The starting design was a nanobody set against a rhodanese domain-containing protein from Psittacicella. No binder described here was made or tested, so all structures and effects on binding are predictions. Residues are numbered sequentially along each chain, without an antibody numbering scheme.

Target: MSRLQQVKTISIQEVTKLLDENANICLFDMRTEDEYIAAHIPGAVHLTAENFHEEAEHFDENTMIIFYCYRGNASKVQALDLMAQGVENVYSMDGGITAWAKEGYQLVTG

Starting nanobody: QVQLQESGGGLVQAGGSLRLSCAASGSTDDIDRMGWYRQAPGKQREFVAISLFGVESSAGSVKGRFTISRDNAKNTVYLQMNSLEPEDTAVYYCNVDTEDGEYWGQGTQVTVSA

Predicted complex (target, then binder):
């Protein structure tokens, strides 16, 4: 099974730019539902199989699929898994929500 | 290496309050996240509260009753637990995340009697 490739990563700064531009992205929070509700990146969707499927109904070939977790490690595994399934435009956000918060970017509840 | 010491647990009647503390020592320069989790007998460990770079928030199930706070000078996080219910009975664990790893305390028992 040689499905694994080099993981594609994206910086928190590039993610903030994409969010500000209202770019064609989908940002998934891989942490638990309670952790997501307590604090998450604005516009992020909590990753479940159902939520991924619902968002995926709107993906096109240009949609950037971006995963984040606490520090960017588990999200690399998730991105590689999707790439092994043939999804090309998948990224892991470097540093996760920890780096995001450390740089002072906004977090929301709910 | 980071060492964690929880304190403040115990037995309390429903409606009562407790304040948990968790002091971090050792290589504490790179602590990013401090938080609280709990595990009741026969259940999975669940998130309670987080302190992450000035963001302090609690799980929905304890929101309004539990408040996390953090003293960065002492590398200590607190959990103020008010309006306690028997369902809050659990071992409460301090959790700390640093650049070199995640650390867990040994836990402190909180028991809430009817």
């Amino acid at each position: 099974m040689s499905r694994l490739q080099q993981v594609k990563t994206i910086s928190i700064q590039e993610v903030t730019k994409l969010l500000d531009e209202n770019a064609n992205i989908c940002l998934f929070d891989m942490r638990t539902e309670d952790e997501y509700i307590a604090a998450h990146i604005p516009g992020a969707v909590h990753l479940t199989a159902e939520n991924f499927h619902e968002e995926a109904e709107h993906f096109d070939e240009n949609t950037m699929i971006i995963f984040y977790c606490y520090r960017g490690n588990a999200s690399k595994v998730q991105a590689l898994d999707l790439m092994a399934q043939g999804v090309e435009n998948v990224y892991s956000m470097d540093g996760g929500i920890t780096a995001w918060a450390k740089e002072g970017y906004q977090l929301v509840t709910g | 290496q980071v060492q964690l010491q929880e304190s403040g647990g115990g037995l309390v009647q429903a409606g009562g309050s407790l304040r948990l503390s968790c002091a971090a020592s050792g290589s504490t320069d790179d602590i990013d996240r401090m938080g609280w989790y709990r595990q009741a007998p026969g259940k999975q460990r669940e998130f309670v509260a987080i302190s992450l770079f000035g963001v302090e928030s609690s799980a929905g199930s304890v929101k309004g009753r539990f408040t996390i706070s953090r003293d960065n000078a002492k590398n200590t996080v607190y959990l103020q637990m008010n309006s306690l219910e028997p369902e809050d009975t659990a071992v409460y664990y301090c959790n700390v995340d640093t650049e070199d790893g995640e650390y867990w305390g040994q836990g402190t028992q909180v028991t809430v009697s009817a």

The nanobody lay across two helical stretches of the target and the loops nearby. Its framework residues Y37 and F47 and the end of CDR2 met the target helix bearing D34, E35 and A38, while the middle of CDR2 covered target A101, K102 and L107. Binder R33 and I50 rested on target Y70, and acidic residues in CDR1 and CDR3 paired with target R71 and K102.

The first variant combined S57L in CDR2 with E99K in CDR3. The serine had hydrogen-bonded to the backbone of target A38, and the glutamate had formed a salt bridge with target K102. The pair was expected to reduce affinity sharply. No reliable binding mode emerged, perhaps because leucine crowded the helix or because two lysines now repelled each other.

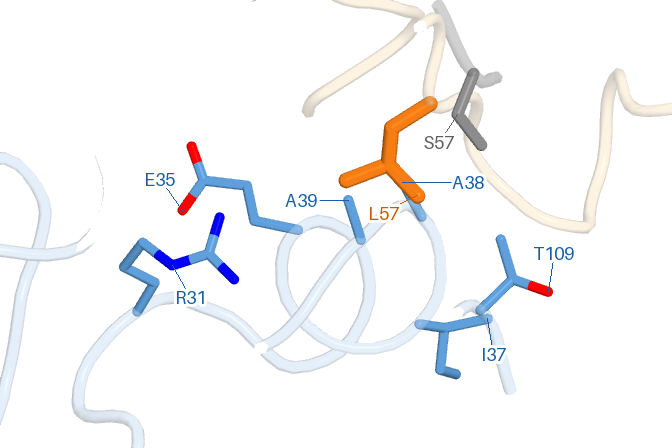
S57L near target A38 and A39, with the variant laid onto the earlier pose, the old side chain gray, the new one orange and target residues blue. Only one of the repeated predictions is pictured each time, with dashes for its possible hydrogen bonds; some don't hold up in repeat predictions, and the text doesn't count them.

L52M and F53Y altered neighboring CDR2 residues that both touched target A101, with the phenylalanine also against K102. Together they were expected to enhance affinity, and this variant became the current lead. Tyrosine kept the ring's contacts, while methionine also reached target I97. Fuller coverage of the helix may have helped, though neither substitution can be credited alone.

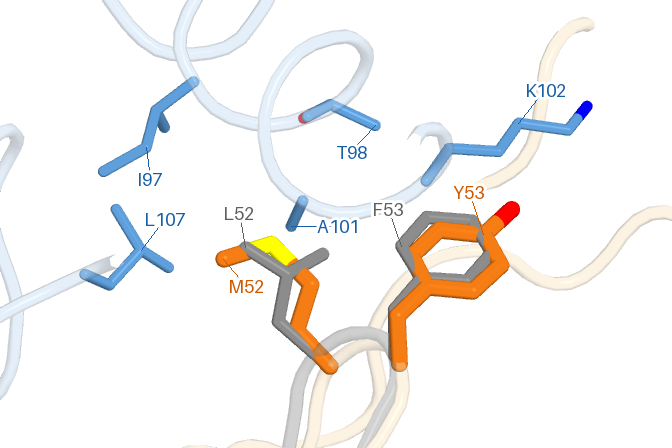
L52M and F53Y beside target I97, A101 and K102.

Next came D32E in CDR1 and T98G in CDR3. The aspartate had paired with target R71 and rested on target T98, while the binder's own T98 had hydrogen-bonded to R71 through its backbone. Affinity was expected to fall. Both links to R71 survived, and E32 even added a salt bridge to target K102, so the contacts did not explain the loss. Glycine may have loosened the loop.

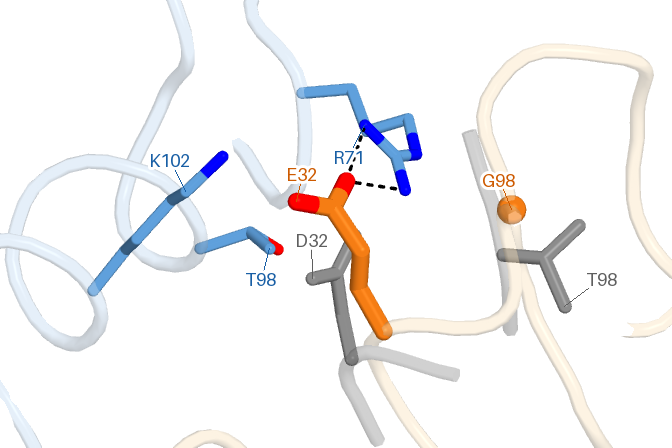
D32E and T98G with target R71, T98 and K102.

Another variant carried R33Q, Y53R, D97T and T98A. Binder R33 had lain against target Y70, Y53 had covered A101 and K102, and D97 and T98 had both held target R71. A large reduction in affinity was expected. The complex could not be modelled with confidence; plausible causes included removing an acid from R71 and placing an arginine beside K102.

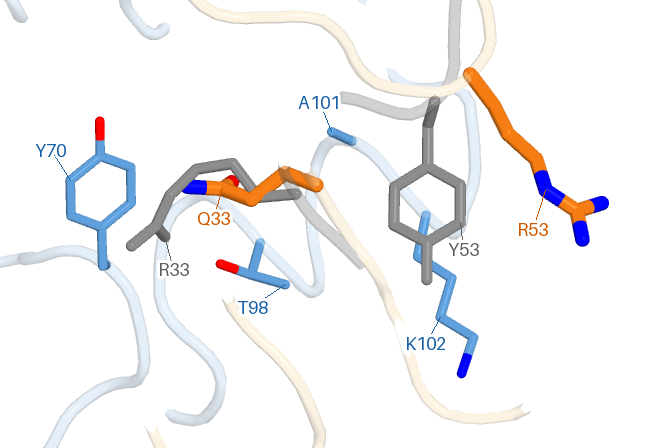
Y53R and R33Q near target Y70, A101 and K102, with the variant laid onto the earlier pose.

D32Q and R33F replaced the CDR1 residues that engaged target R71 and Y70, respectively. These too were expected to reduce affinity greatly, and no dependable pose was found. Glutamine cannot form a salt bridge, and phenylalanine may have been a poor replacement for a long, flexible cation beside the tyrosine ring.

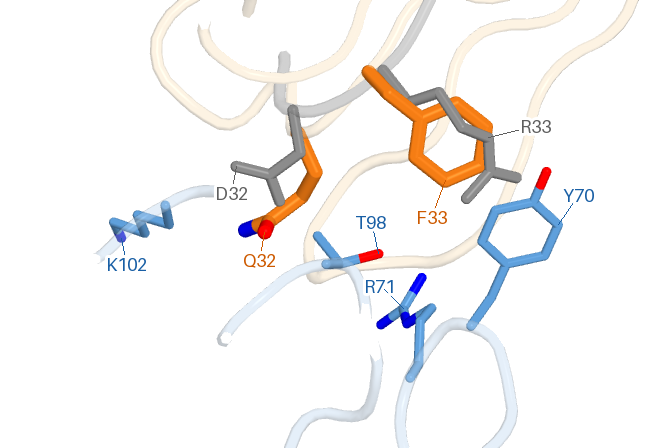
D32Q and R33F near target Y70 and R71.

R33V was paired with T98E, changing the binder residues that lay on target Y70 and offered a backbone hydrogen bond to R71. The expected effect was a steep drop in affinity. With the placement uncertain, the cause could only be guessed, but valine may have been too short to stand in for arginine.

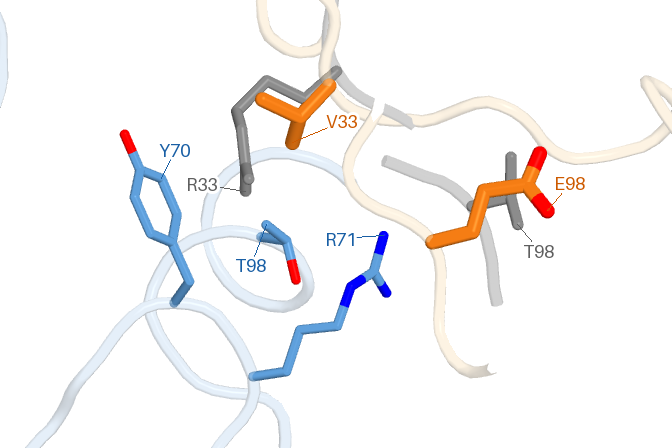
R33V and T98E near target Y70 and R71.

I50E, Y53K, S58E and E99D were then made together. The original residues had, in order, touched target Y70, covered A101 and K102, grazed A38 and paired with K102. This set was expected to reduce affinity severely. It yielded no convincing pose, possibly because charges replaced packing side chains at binder positions 50 and 53.

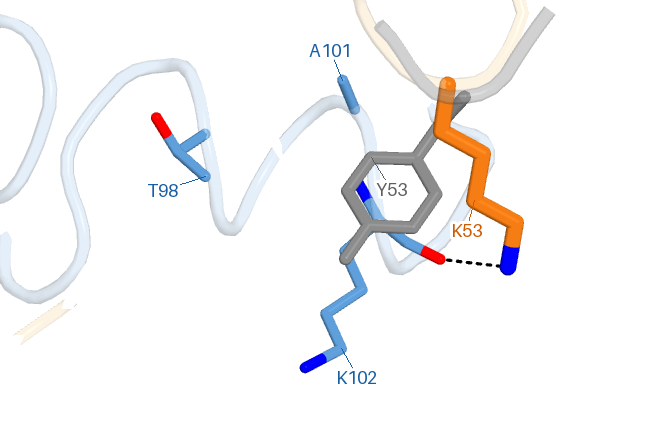
Y53K near target T98, A101 and K102.

D32E returned alongside D97N, so both aspartates that formed salt bridges with target R71 changed at once. Affinity was expected to be far lower, and the nanobody found no settled position. Because D32E had earlier allowed a bound pose, suspicion fell on the lost charge at binder position 97, although that substitution was not isolated.

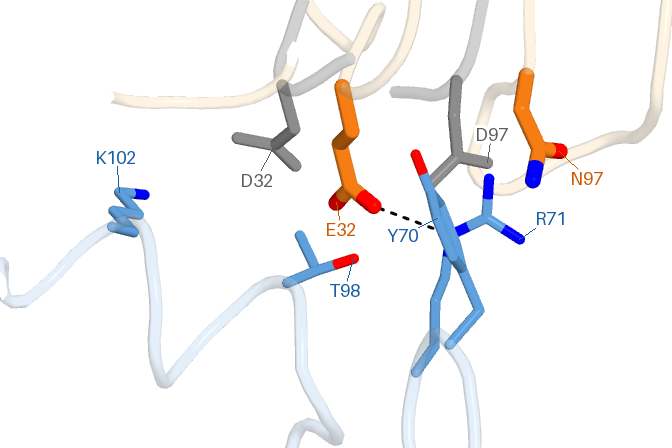
D32E and D97N near target Y70, R71 and K102.

In CDR2, I50M replaced a residue resting on target Y70, and G54K one with no consistent target contact. The combination was expected to enhance affinity and became the current lead, retaining M52 and Y53. Methionine lightly brushed target R31, A39 and Y70, while lysine found no lasting partner. These faint contacts left the gain largely unexplained.

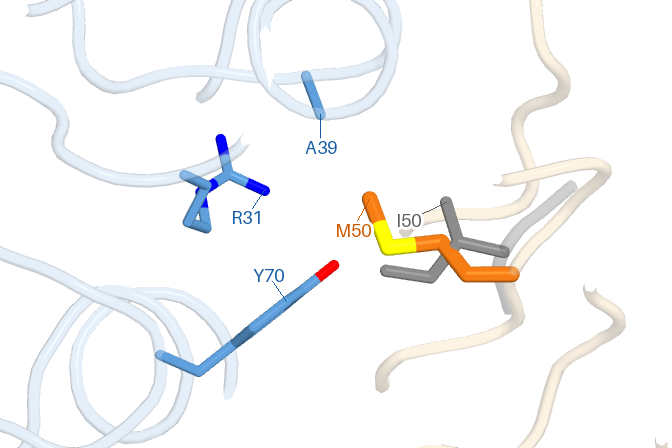
I50M among target R31, A39 and Y70.

S57V and T98W changed the binder's hydrogen-bonding partners for the target A38 backbone and R71. They were expected to reduce affinity. Valine sat against target A38 and A39 without the hydrogen bond, and tryptophan made no stable contact. Binder D32 also lost its salt bridge to R71, and Y53 moved from target A101 toward target T98, suggesting that the added bulk had shifted the interface.

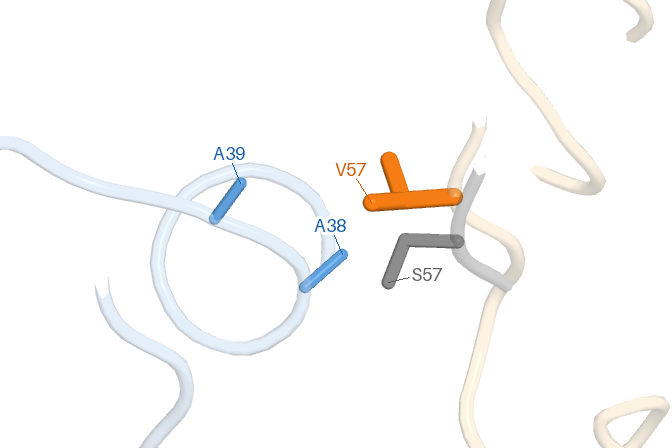
S57V beside target A38 and A39.

D30N altered a CDR1 residue with no regular target contact, while V55Y replaced a CDR2 valine touching target L107. Affinity was expected to stay about the same, and the current lead stood. Tyrosine added packing on target A101 and a hydrogen bond to the Y105 backbone, and binder K54 bonded to the target G104 backbone. Binder S57, however, lost its hydrogen bond to A38, which may have offset those gains.

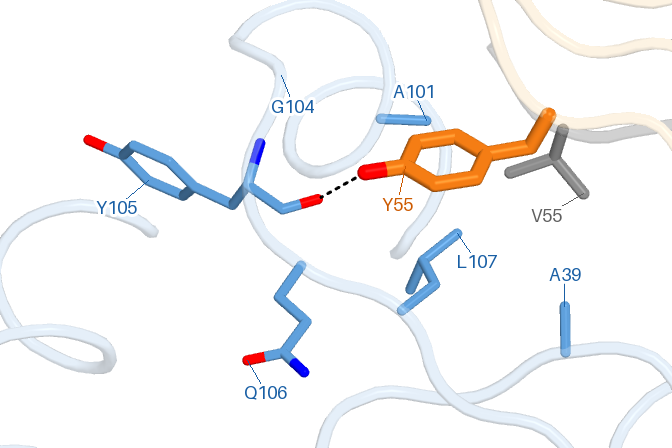
V55Y with target A101, G104, Y105 and L107.

M52L, K54R, S58Y and E99T followed. Methionine had covered target I97 and A101, lysine had lacked a steady partner, serine had grazed A38, and glutamate had paired with K102. A major loss of affinity was expected. Leucine traded target I97 for T98, arginine bonded to the G104 backbone, and tyrosine still only grazed A38. Threonine merely brushed target R71, so the missing K102 salt bridge was a likely cause, along with the loss of binder S57's hydrogen bond.

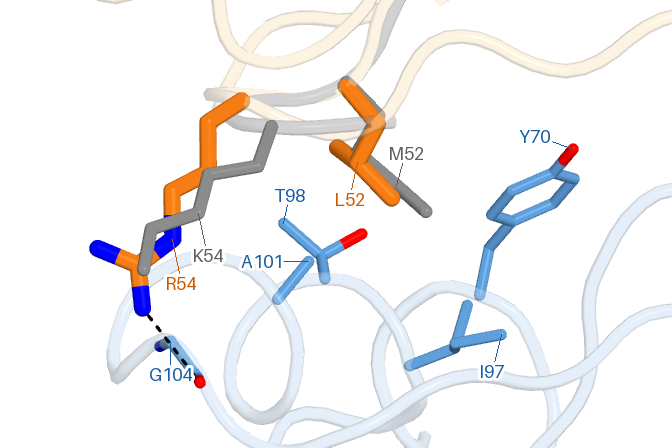
M52L and K54R near target I97, T98, A101 and G104.

D30N and V55Y were revisited with S57G and D100E. Binder D30 and D100 had no consistent contacts, V55 touched target L107, and S57 bonded to the A38 backbone. The four were expected to enhance affinity, and all passed into the current lead. Y55 packed on target A101 and L107 and hydrogen-bonded to the backbones of G104 and Y105. G57 only skimmed A38, but binder G60 gained a backbone hydrogen bond to target D34. Since the first two substitutions had been neutral as a pair, glycine may have let CDR2 settle, though an indirect effect of D100E remained possible.

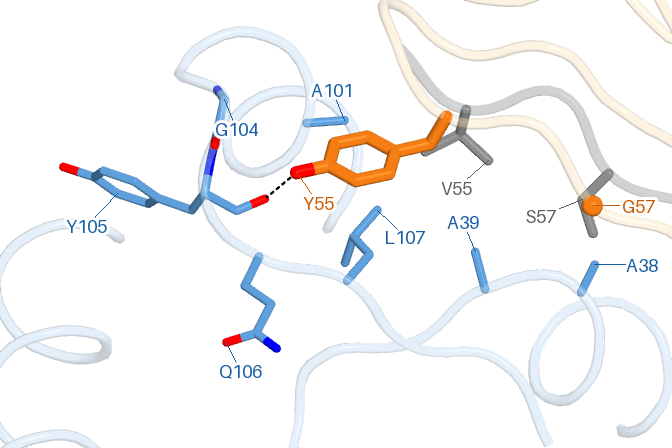
V55Y and S57G with target A38, A101, G104, Y105 and L107.

G57D and A59M enlarged two small CDR2 residues, one skimming target A38 and the other resting on D34. Affinity was expected to decline steeply. Aspartate found no steady partner, methionine only brushed A38, and binder G60 lost its bond to D34. Although Y55 gained a hydrogen bond to the target L107 backbone, the larger side chains probably fitted poorly against this acidic helix.

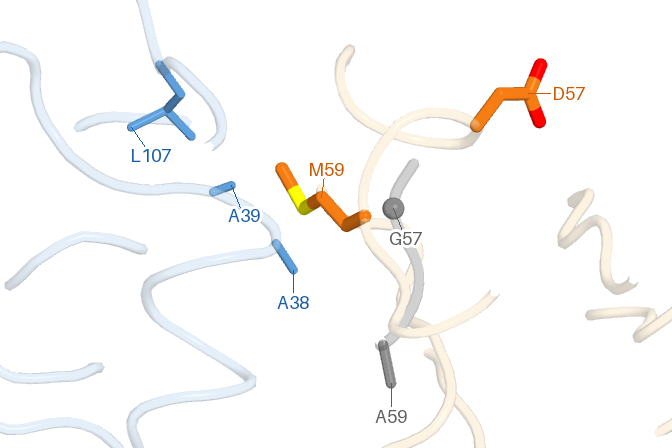
A59M and G57D near target A38 and A39, with the old binder laid onto the new pose.

M52L and G57A changed the residues covering target I97 and A101 and skimming A38. No appreciable change in affinity was expected, so the current lead was kept. Leucine lay on target T98 and A101, and alanine packed on A38, while binder A59 and G60 lost touch with D34. These conservative substitutions apparently exchanged contacts of similar worth.

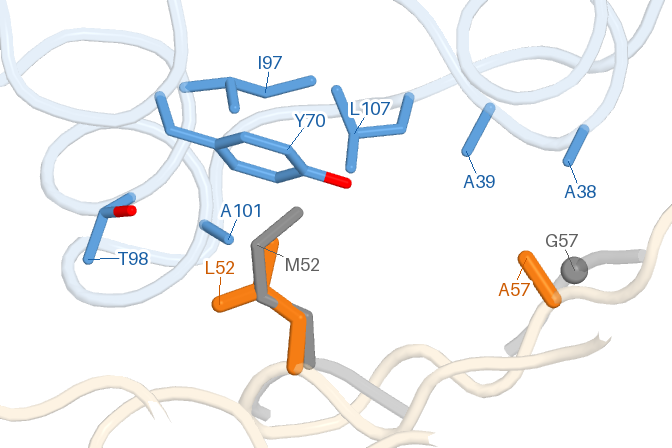
M52L and G57A with target A38, I97, T98 and A101.

D32G and T98Y replaced the binder residues holding target R71 by a salt bridge and a backbone hydrogen bond. They were expected to reduce affinity substantially. Neither new residue kept a stable contact, and the links from binder E99 to target K102 and from G60 to D34 also vanished. Releasing R71 probably unsettled the wider interface.

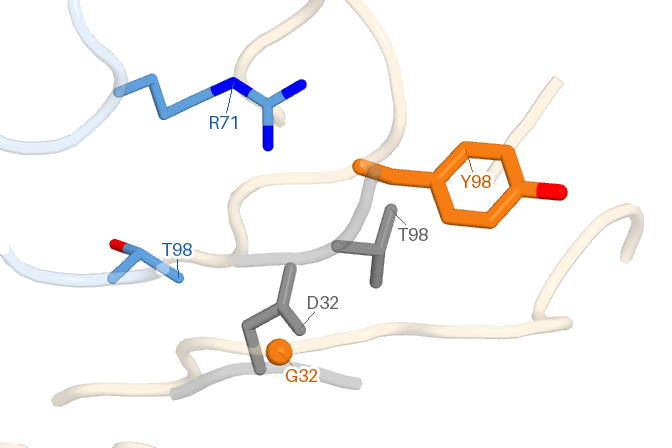
D32G and T98Y near target R71 and T98.

The best design overall carried D30N, I50M, L52M, F53Y, G54K, V55Y, S57G and D100E. It had a confidently modelled interface and was expected to have much higher affinity than the starting nanobody.

Final nanobody: QVQLQESGGGLVQAGGSLRLSCAASGSTDNIDRMGWYRQAPGKQREFVAMSMYKYEGSAGSVKGRFTISRDNAKNTVYLQMNSLEPEDTAVYYCNVDTEEGEYWGQGTQVTVSA

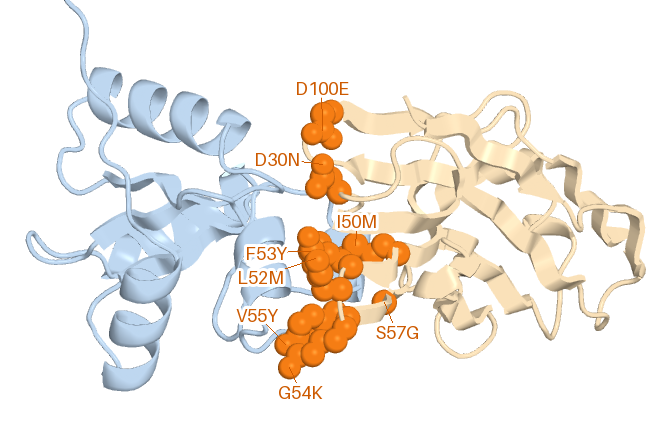
The final complex, with the target pale blue, the binder pale orange and side chains that differ from the start as orange spheres.

The predictions favored aspartates at binder positions 32 and 97 facing target R71, threonine at 98 with its backbone bonded to R71, glutamate at 99 facing K102, and arginine at 33 against Y70. Every variant that altered one of these fared worse, although none changed just one residue. Framework Y37 and F47 held the target helix around E35 in both the starting and final designs and were never varied.

In CDR2, the predictions favored methionine at 50 near target Y70, methionine or leucine at 52 and an aromatic ring at 53 over A101, and tyrosine at 55 reaching the G104 and Y105 backbones. Binder positions 57 and 59 did best when small. The changes to avoid were removing the acids that met target R71 and K102, putting a positive charge at binder position 53 or 99, and adding bulk at 57, 59 or 98.